Target, the cell wall assembly/cell proliferation coordinating protein KNR4 from Saprospirales (possibly a single domain): MKYFTKELLGNIKRPFRMEGFPYTEIEKVERIYGTRFPEAYREFLNLMGMRVDFFTGIDYSMYDLKLYKGGAESYLYSNFGDIGLTLLKEDDIVFVSSQGCNHFYMSTSEGENPPVHFINEGLLKLEPTQSYESFTKFIRKIGNI

Starting binder, a 70-residue minibinder: MKKLFRAIRYFFRRLGMLIIHIIQFFSDIAGLASGDVSELQVKQSKYIVRKSIKNLKDDFKEVIKNLKEL

Folding the sequences together gives this model.
Amino acid sequence: MKYFTKELLGNIKRPFRMEGFPYTEIEKVERIYGTRFPEAYREFLNLMGMRVDFFTGIDYSMYDLKLYKGGAESYLYSNFGDIGLTLLKEDDIVFVSSQGCNHFYMSTSEGENPPVHFINEGLLKLEPTQSYESFTKFIRKIGNI
Amino acid sequence: MKKLFRAIRYFFRRLGMLIIHIIQFFSDIAGLASGDVSELQVKQSKYIVRKSIKNLKDDFKEVIKNLKEL
């Protein structure tokens, strides 16, 4: 693992079950979604993507990525029209959704351990509310909440 | 009173999400039978339904908590 090192995993304090997907299944989903996932996200899915208990109260299935992106785009279009749809690029991955109100996404163009951007529907802004410096820093932050 | 309304709104959103996850679970079973969906996807959709039920119960407890604080 390049990004999910022993040190990173040792710093996650929340109890969870490490059950993931074989890379062959991840590759199938990449083909259906139409983009190659960042390596840090692939490592996450391989180690712990099968069990949905790492994040309490939020949804994060790799099989639902189109649903998550559709939800984020619906929010953006409803509040900002066509300009709202320019925030999310074609290759962007909305990989976490919380009750359809909070959207976490990353751009595949920003590297293999890319920043994670957060959209909070309550702020009504055409830009991310907050950003995490990398996917692994996002995981470390959420794993210790 | 604002906390109570927020808790009630979250509960109903969770109920909607549970319904969606149940529909997805049955859709995945049908997809498995037709060869469009893997056994791994069905396995995960079962975990998702179970988590969705737990989330709904937790949000219901939050509603009850806010009612008792009135």
């Amino acid at each position: 693992m390049k990004y999910f090192t022993k040190e990173l995993l040792g710093n996650i304090k929340r109890p969870f079950r490490m059950e993931g997907f074989p890379y062959t299944e991840i590759e199938k989903v990449e083909r259906i979604y139409g983009t190659r996932f960042p390596e840090a996200y692939r490592e996450f899915l391989n180690l712990m993507g099968m069990r949905v208990d790492f994040f309490t109260g939020i949804d994060y299935s790799m099989y639902d990525l189109k649903l998550y992106k559709g939800g984020a785009e619906s929010y953006l279009y409803s509040n900002f029209g066509d300009i709202g749809l320019t925030l999310l690029k074609e290759d962007d991955i909305v990989f976490v959704s919380s009750q359809g109100c909070n959207h976490f996404y990353m751009s595949t163009s920003e590297g293999e351990n890319p920043p994670v951007h957060f959209i909070n529907e309550g702020l009504l802004k055409l830009e991310p509310t907050q950003s995490y410096e990398s996917f692994t820093k996002f995981i470390r932050k959420i794993g210790n909440i | 009173m604002k906390k109570l309304f927020r808790a009630i709104r979250y509960f109903f959103r969770r109920l909607g999400m549970l319904i969606i996850h149940i529909i997805q679970f049955f859709s995945d079973i049908a997809g498995l039978a037709s060869g469009d969906v893997s056994e791994l996807q069905v396995k995960q959709s079962k975990y998702i339904v179970r988590k969705s039920i737990k989330n709904l119960k937790d949000d219901f407890k939050e509603v009850i908590k806010n009612l008792k604080e009135l």

The site consists mostly of target loops. The binder's second helix lies across a largely hydrophobic patch formed by the target's F21, P22, M50, V52 and Y63, with charged E19, E25 and R51 around it. Its first helix reaches the target's G57 and Q99.

All structures and binding outcomes here are computed, and nothing has been measured. Substitutions always refer to the binder, and the baseline is the best design so far.

## Trial 1: Position 40

What does L40G do? The leucine, on the second helix, packs against the target's F21, P22, E25 and M50.

Result: A predicted loss. Glycine only grazes F21, M50 and Y63. Removing the side chain probably leaves the patch uncovered and may also loosen the helix.

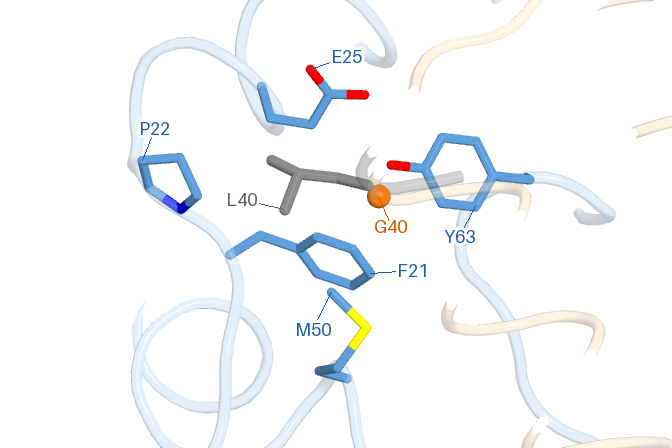
L40G by the target's F21, P22, E25, M50 and Y63, with the old side chain in gray, the new in orange and target residues in blue. In every panel, a dashed line is a polar contact in that particular model; some don't hold up in repeat predictions, and the text doesn't count them.

## Trial 2: Both helices

How does R13N+L40F+Q44N+N55D fare? R13 brushes the target's Q99 and C101, N55 brushes G57, and L40 covers the hydrophobic patch. Q44 packs into that patch and hydrogen-bonds to S61 and the G49 and M50 backbone.

Result: Predicted affinity rises, and this becomes the baseline. F40 keeps leucine's partners, N44 gives up G49 and V52, N13 barely reaches Q99, and D55 hydrogen-bonds to the G57 backbone. The binder's I48 and K51 also lose V52. The larger ring or the new hydrogen bond may help, but neither is isolated.

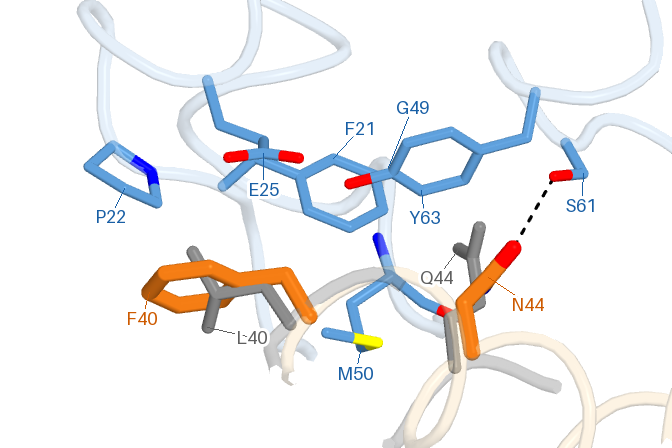
Q44N and L40F with the target's F21, P22, E25, G49, M50, S61 and Y63.

## Trial 3: Position 47

What happens with Y47R? The tyrosine rests against the target's R51.

Result: The variant is predicted to bind worse. Arginine forms a salt bridge with E19 but gives up R51. The binder's N44 loses M50, while its I48 and K51 regain V52. An aromatic ring likely suits the target's arginine better than another positive charge does.

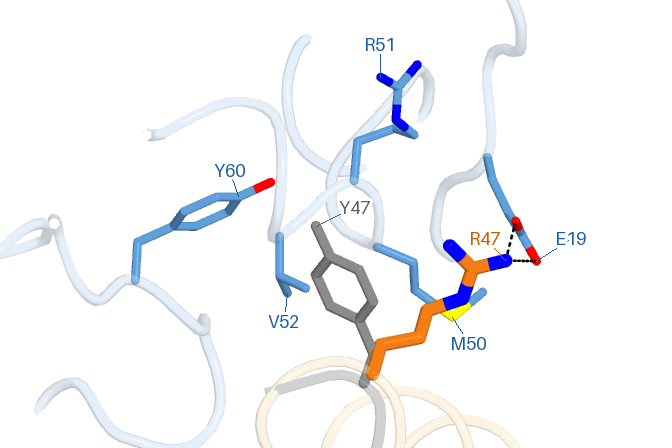
Y47R near the target's E19, M50, R51, V52 and Y60.

## Trial 4: Position 10

Does Y10L matter? This first-helix tyrosine packs against the target's Q99.

Result: Predicted binding is about the same, and the baseline stays. Leucine also packs on Q99, suggesting that this contact needs no ring.

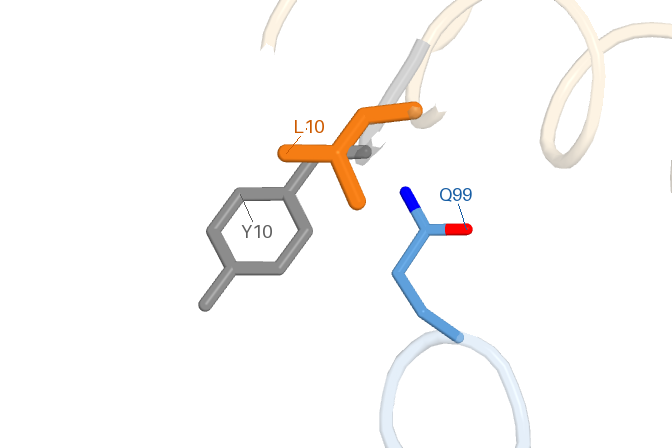
Y10L beside the target's Q99.

## Trial 5: Positions 10, 14, 24 and 41

What comes of Y10I+R14E+Q24D+Q41E? Y10 packs on the target's Q99, R14 on G57 and Q41 on Y63, while Q24 hydrogen-bonds to D64.

Result: A large predicted loss, with no reliable placement of the binder. Adding three acidic side chains near a site already rich in them may cause repulsion, particularly between D24 and the target's D64.

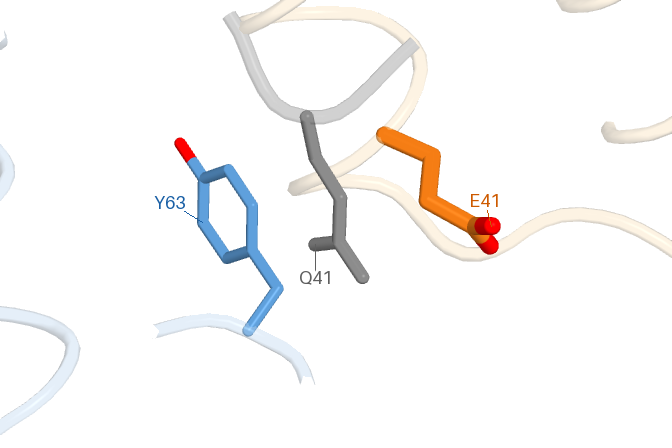
Q41E beside the target's Y63.

## Trial 6: Position 43

What is the effect of K43M? The lysine forms a salt bridge with the target's E19 and lies against M50.

Result: Predicted affinity falls sharply, and the complex has no dependable structure. Methionine offers similar length without the charge, so the E19 salt bridge is probably an important anchor.

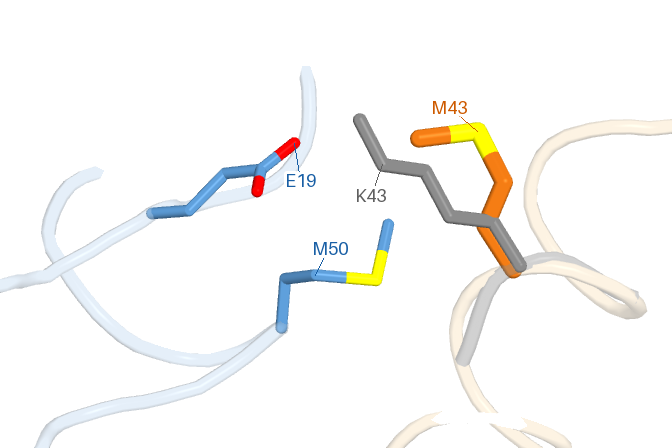
K43M, laid onto the earlier design's pose, with the target's E19 and M50.

## Trial 7: Helices and loop

Where does Q24P+S38T+F40V+D55Y lead? Q24, the loop residue S38 and D55 hydrogen-bond to the target's D64, E25 and G57 backbone, respectively. F40 covers F21, P22, E25 and M50.

Result: The predicted effect is strongly negative. T38 and Y55 keep their hydrogen bonds and add packing, but V40 loses M50 and P24 has no lasting contact. Proline may distort the first helix and valine may underfill the patch, though their effects cannot be separated.

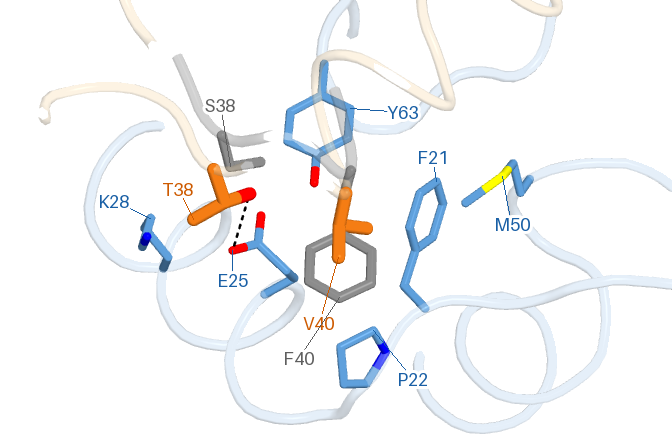
F40V and S38T with the target's F21, P22, E25, K28, M50 and Y63.

## Trial 8: Positions 13, 24, 43 and 44

What about N13R+Q24L+K43R+N44F? N13 skims the target's Q99, Q24 bonds to D64, and K43 pairs with E19. N44 sits against F21, M50 and Y63, hydrogen-bonding to S61 and the M50 backbone.

Result: By the model, this variant is far less likely to bind, and its position is uncertain. Phenylalanine may crowd the space at 44, and neither it nor L24 can make side-chain hydrogen bonds. Arginine keeps the charge at 43, but its own effect is unknown.

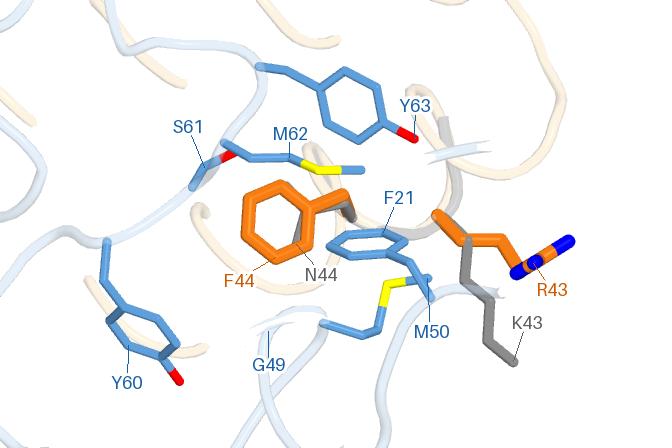
N44F and K43R, laid onto the earlier design's pose, near the target's F21, G49, M50, Y60, S61, M62 and Y63.

## Trial 9: Position 48

What does I48V change? This second-helix isoleucine makes only glancing contact with the target's S61 and D64.

Result: A predicted gain, and V48 joins the baseline. Valine just brushes S61, so the contacts do not explain the improvement.

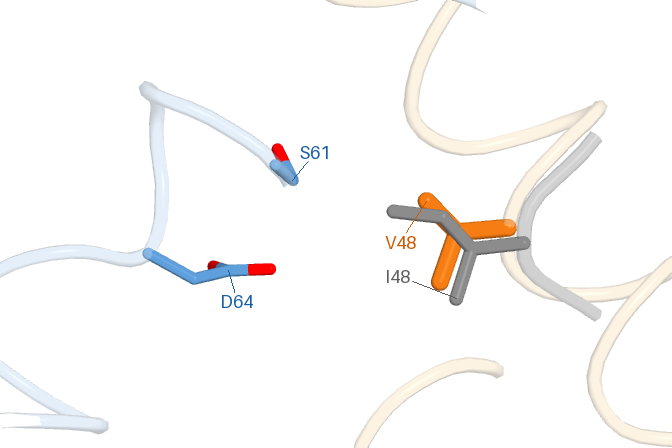
I48V near the target's S61 and D64.

## Trial 10: Position 21

How does H21Y play out? The histidine, on the first helix, sits just within reach of the target's D59 and D64.

Result: The design is predicted to bind better, so Y21 is carried forward. Tyrosine packs against the target's D59 and hydrogen-bonds to it, probably thanks to its longer reach and hydroxyl group. The gain comes even though the binder's D55 now lies near that same negative charge.

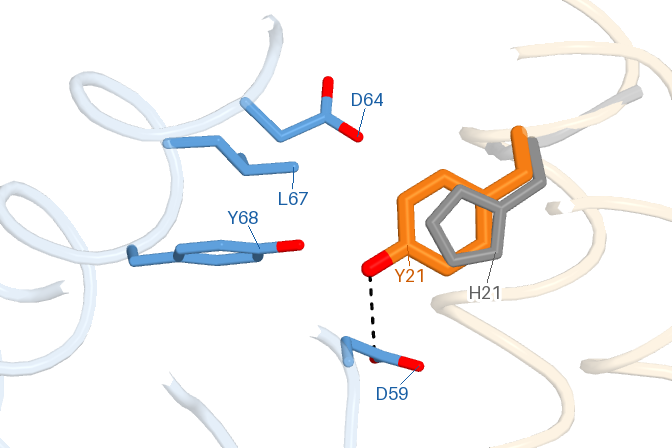
H21Y with the target's D59, D64, L67 and Y68.

## Trial 11: Position 9

Does R9K make a difference? This first-helix arginine forms a salt bridge with the target's E121.

Result: Predicted affinity holds roughly steady, and R9 stays. Lysine hardly reaches E121, which suggests that this bridge contributes little.

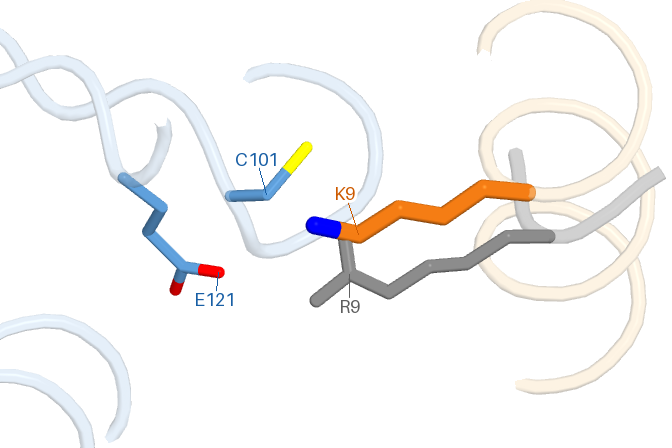
R9K near the target's C101 and E121.

## Trial 12: Positions 10, 14, 20 and 47

What follows from Y10Q+R14N+I20V+Y47F? Y10 packs on the target's Q99 and C101, and R14 lies against G57 and Q99, bonding to the G57 backbone. I20 grazes L67, and Y47 rests on R51.

Result: The predicted effect is negative. Q10 gains a hydrogen bond to Q99 but loses C101, N14 loses G57, and V20 makes no consistent contact. F47 adds M50, and the binder's K51 pairs with the target's D59. Losing arginine's reach at 14 is one plausible cost.

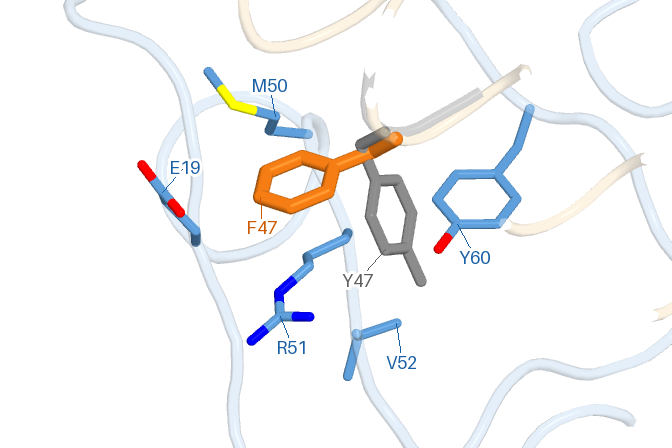
Y47F among the target's E19, M50, R51, V52 and Y60.

## Trial 13: Positions 24, 40, 41 and 55

How does Q24R+F40I+Q41D+D55S compare? Q24 bonds to the target's D64, F40 covers F21, P22 and E25, and Q41 packs on Y63. D55 bonds to the G57 backbone, close to the target's D59.

Result: The variant is predicted to bind much worse, with no trustworthy arrangement of the two chains. Reduced packing at 40 and 41 could outweigh any benefit of removing the charge at 55, but no single cause is established.

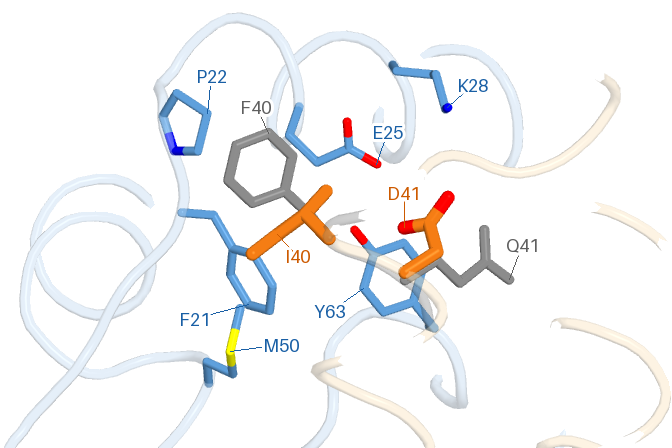
F40I and Q41D, laid onto the earlier design's pose, with the target's F21, P22, E25, K28, M50 and Y63.

## Trial 14: The loop and second helix

What does S38Y+K43L+V48N+K51D bring? S38 bonds to the target's E25, K43 pairs with E19, and V48 brushes S61. K51 bonds to the I58 backbone and packs on Y60.

Result: Predicted affinity drops steeply, and the binder cannot be placed with confidence. As with K43M, the charge facing E19 is gone, which might be enough by itself. D51 may also be repelled by the target's D59.

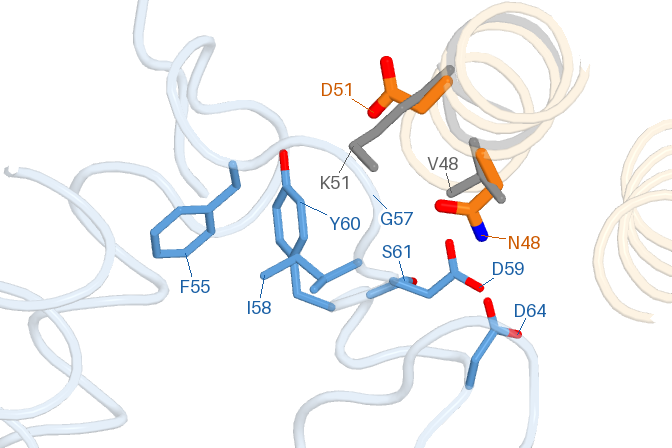
K51D and V48N, laid onto the earlier design's pose, near the target's F55, G57, I58, D59, Y60, S61 and D64.

## Trial 15: Positions 21, 40, 47 and 59

What happens with Y21W+F40Q+Y47F+D59E? Y21 bonds to the target's D59, F40 covers the hydrophobic patch, and Y47 rests on R51. The binder's own D59 hydrogen-bonds to the target's Q99.

Result: The model rates binding as far less likely and settles on no clear complex. Tryptophan lacks tyrosine's hydroxyl, and glutamine puts a polar group on the patch. Either could contribute.

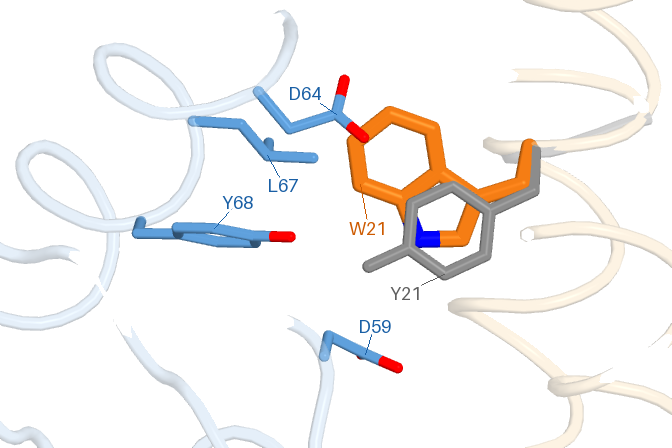
Y21W, laid onto the earlier design's pose, with the target's D59, D64, L67 and Y68.

## Trial 16: Position 6

What does R6K do? This first-helix arginine has no persistent contact with the target.

Result: Predicted binding is essentially unchanged, and R6 remains. Lysine also stays clear of the target, as expected for a similar side chain outside the interface.

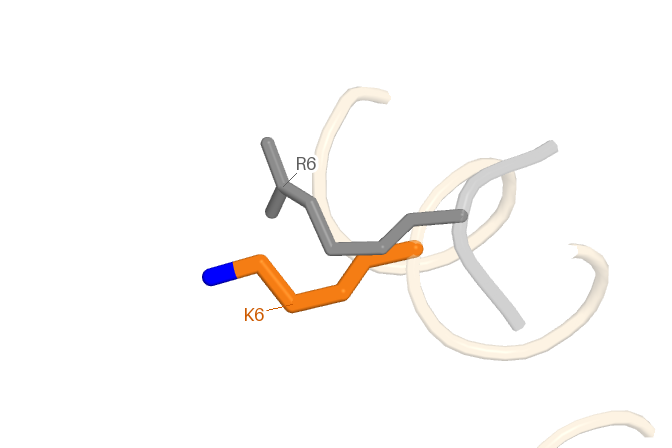
R6K, with no target residue close enough to draw.

## Trial 17: Positions 10, 40, 47 and 48

How does Y10V+F40Y+Y47F+V48S fare? Y10 packs on the target's Q99 and C101, F40 on F21, P22 and E25, and Y47 on R51. V48 skims S61.

Result: A predicted loss. Y40 keeps the same partners and F47 adds M50, but V10 loses C101 and S48 has no regular contact. The binder's R14 and D59 both let go of Q99, so a looser hold there may be responsible.

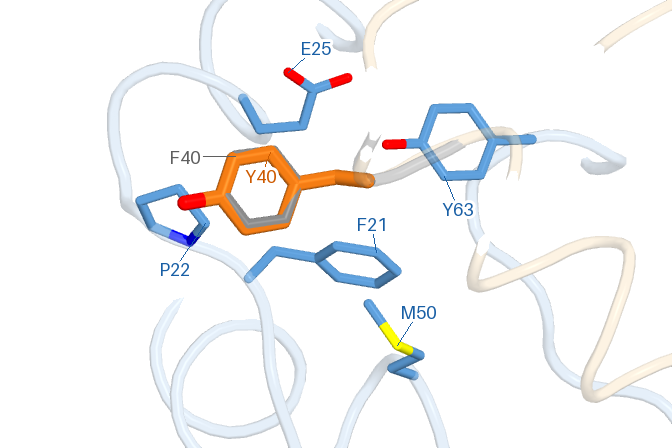
F40Y with the target's F21, P22, E25, M50 and Y63.

## The best design

The best design carries R13N+H21Y+L40F+Q44N+I48V+N55D. It has a confidently modelled interface and is predicted to bind far better than the start.

Its sequence: MKKLFRAIRYFFNRLGMLIIYIIQFFSDIAGLASGDVSEFQVKNSKYVVRKSIKDLKDDFKEVIKNLKEL

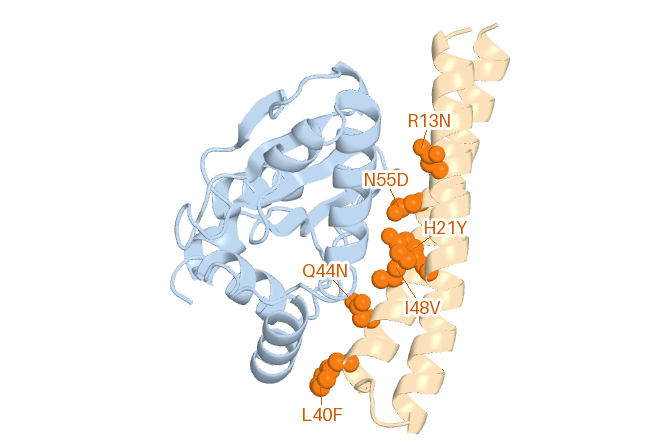
The final complex, with the target in pale blue, the binder in pale orange and side chains that differ from the start as orange spheres.

## What this target wants

The predictions favor a second helix with a large hydrophobic side chain at 40 over the target's F21 and P22, a lysine at 43 facing E19, and a tyrosine at 47 against R51. On the first helix, they favor tyrosine at 21, bonding to the target's D59. Valine is preferred to isoleucine at 48, for unclear reasons.

Evidence is less direct for the polar network, whose substitutions came in groups. In the best design, the binder's N44 bonds to the target's S61, Q24 to D64, S38 to E25, and R14, K51 and D55 to the backbone at G57 and I58. Positions 6 and 9 tolerate lysine, and position 10 tolerates leucine.

The predictions argue against removing the charge at 43, stripping the side chain at 40 or placing arginine at 47. More tentatively, they discourage bulk at 44, proline in the first helix and clusters of new acidic residues facing this already acidic site.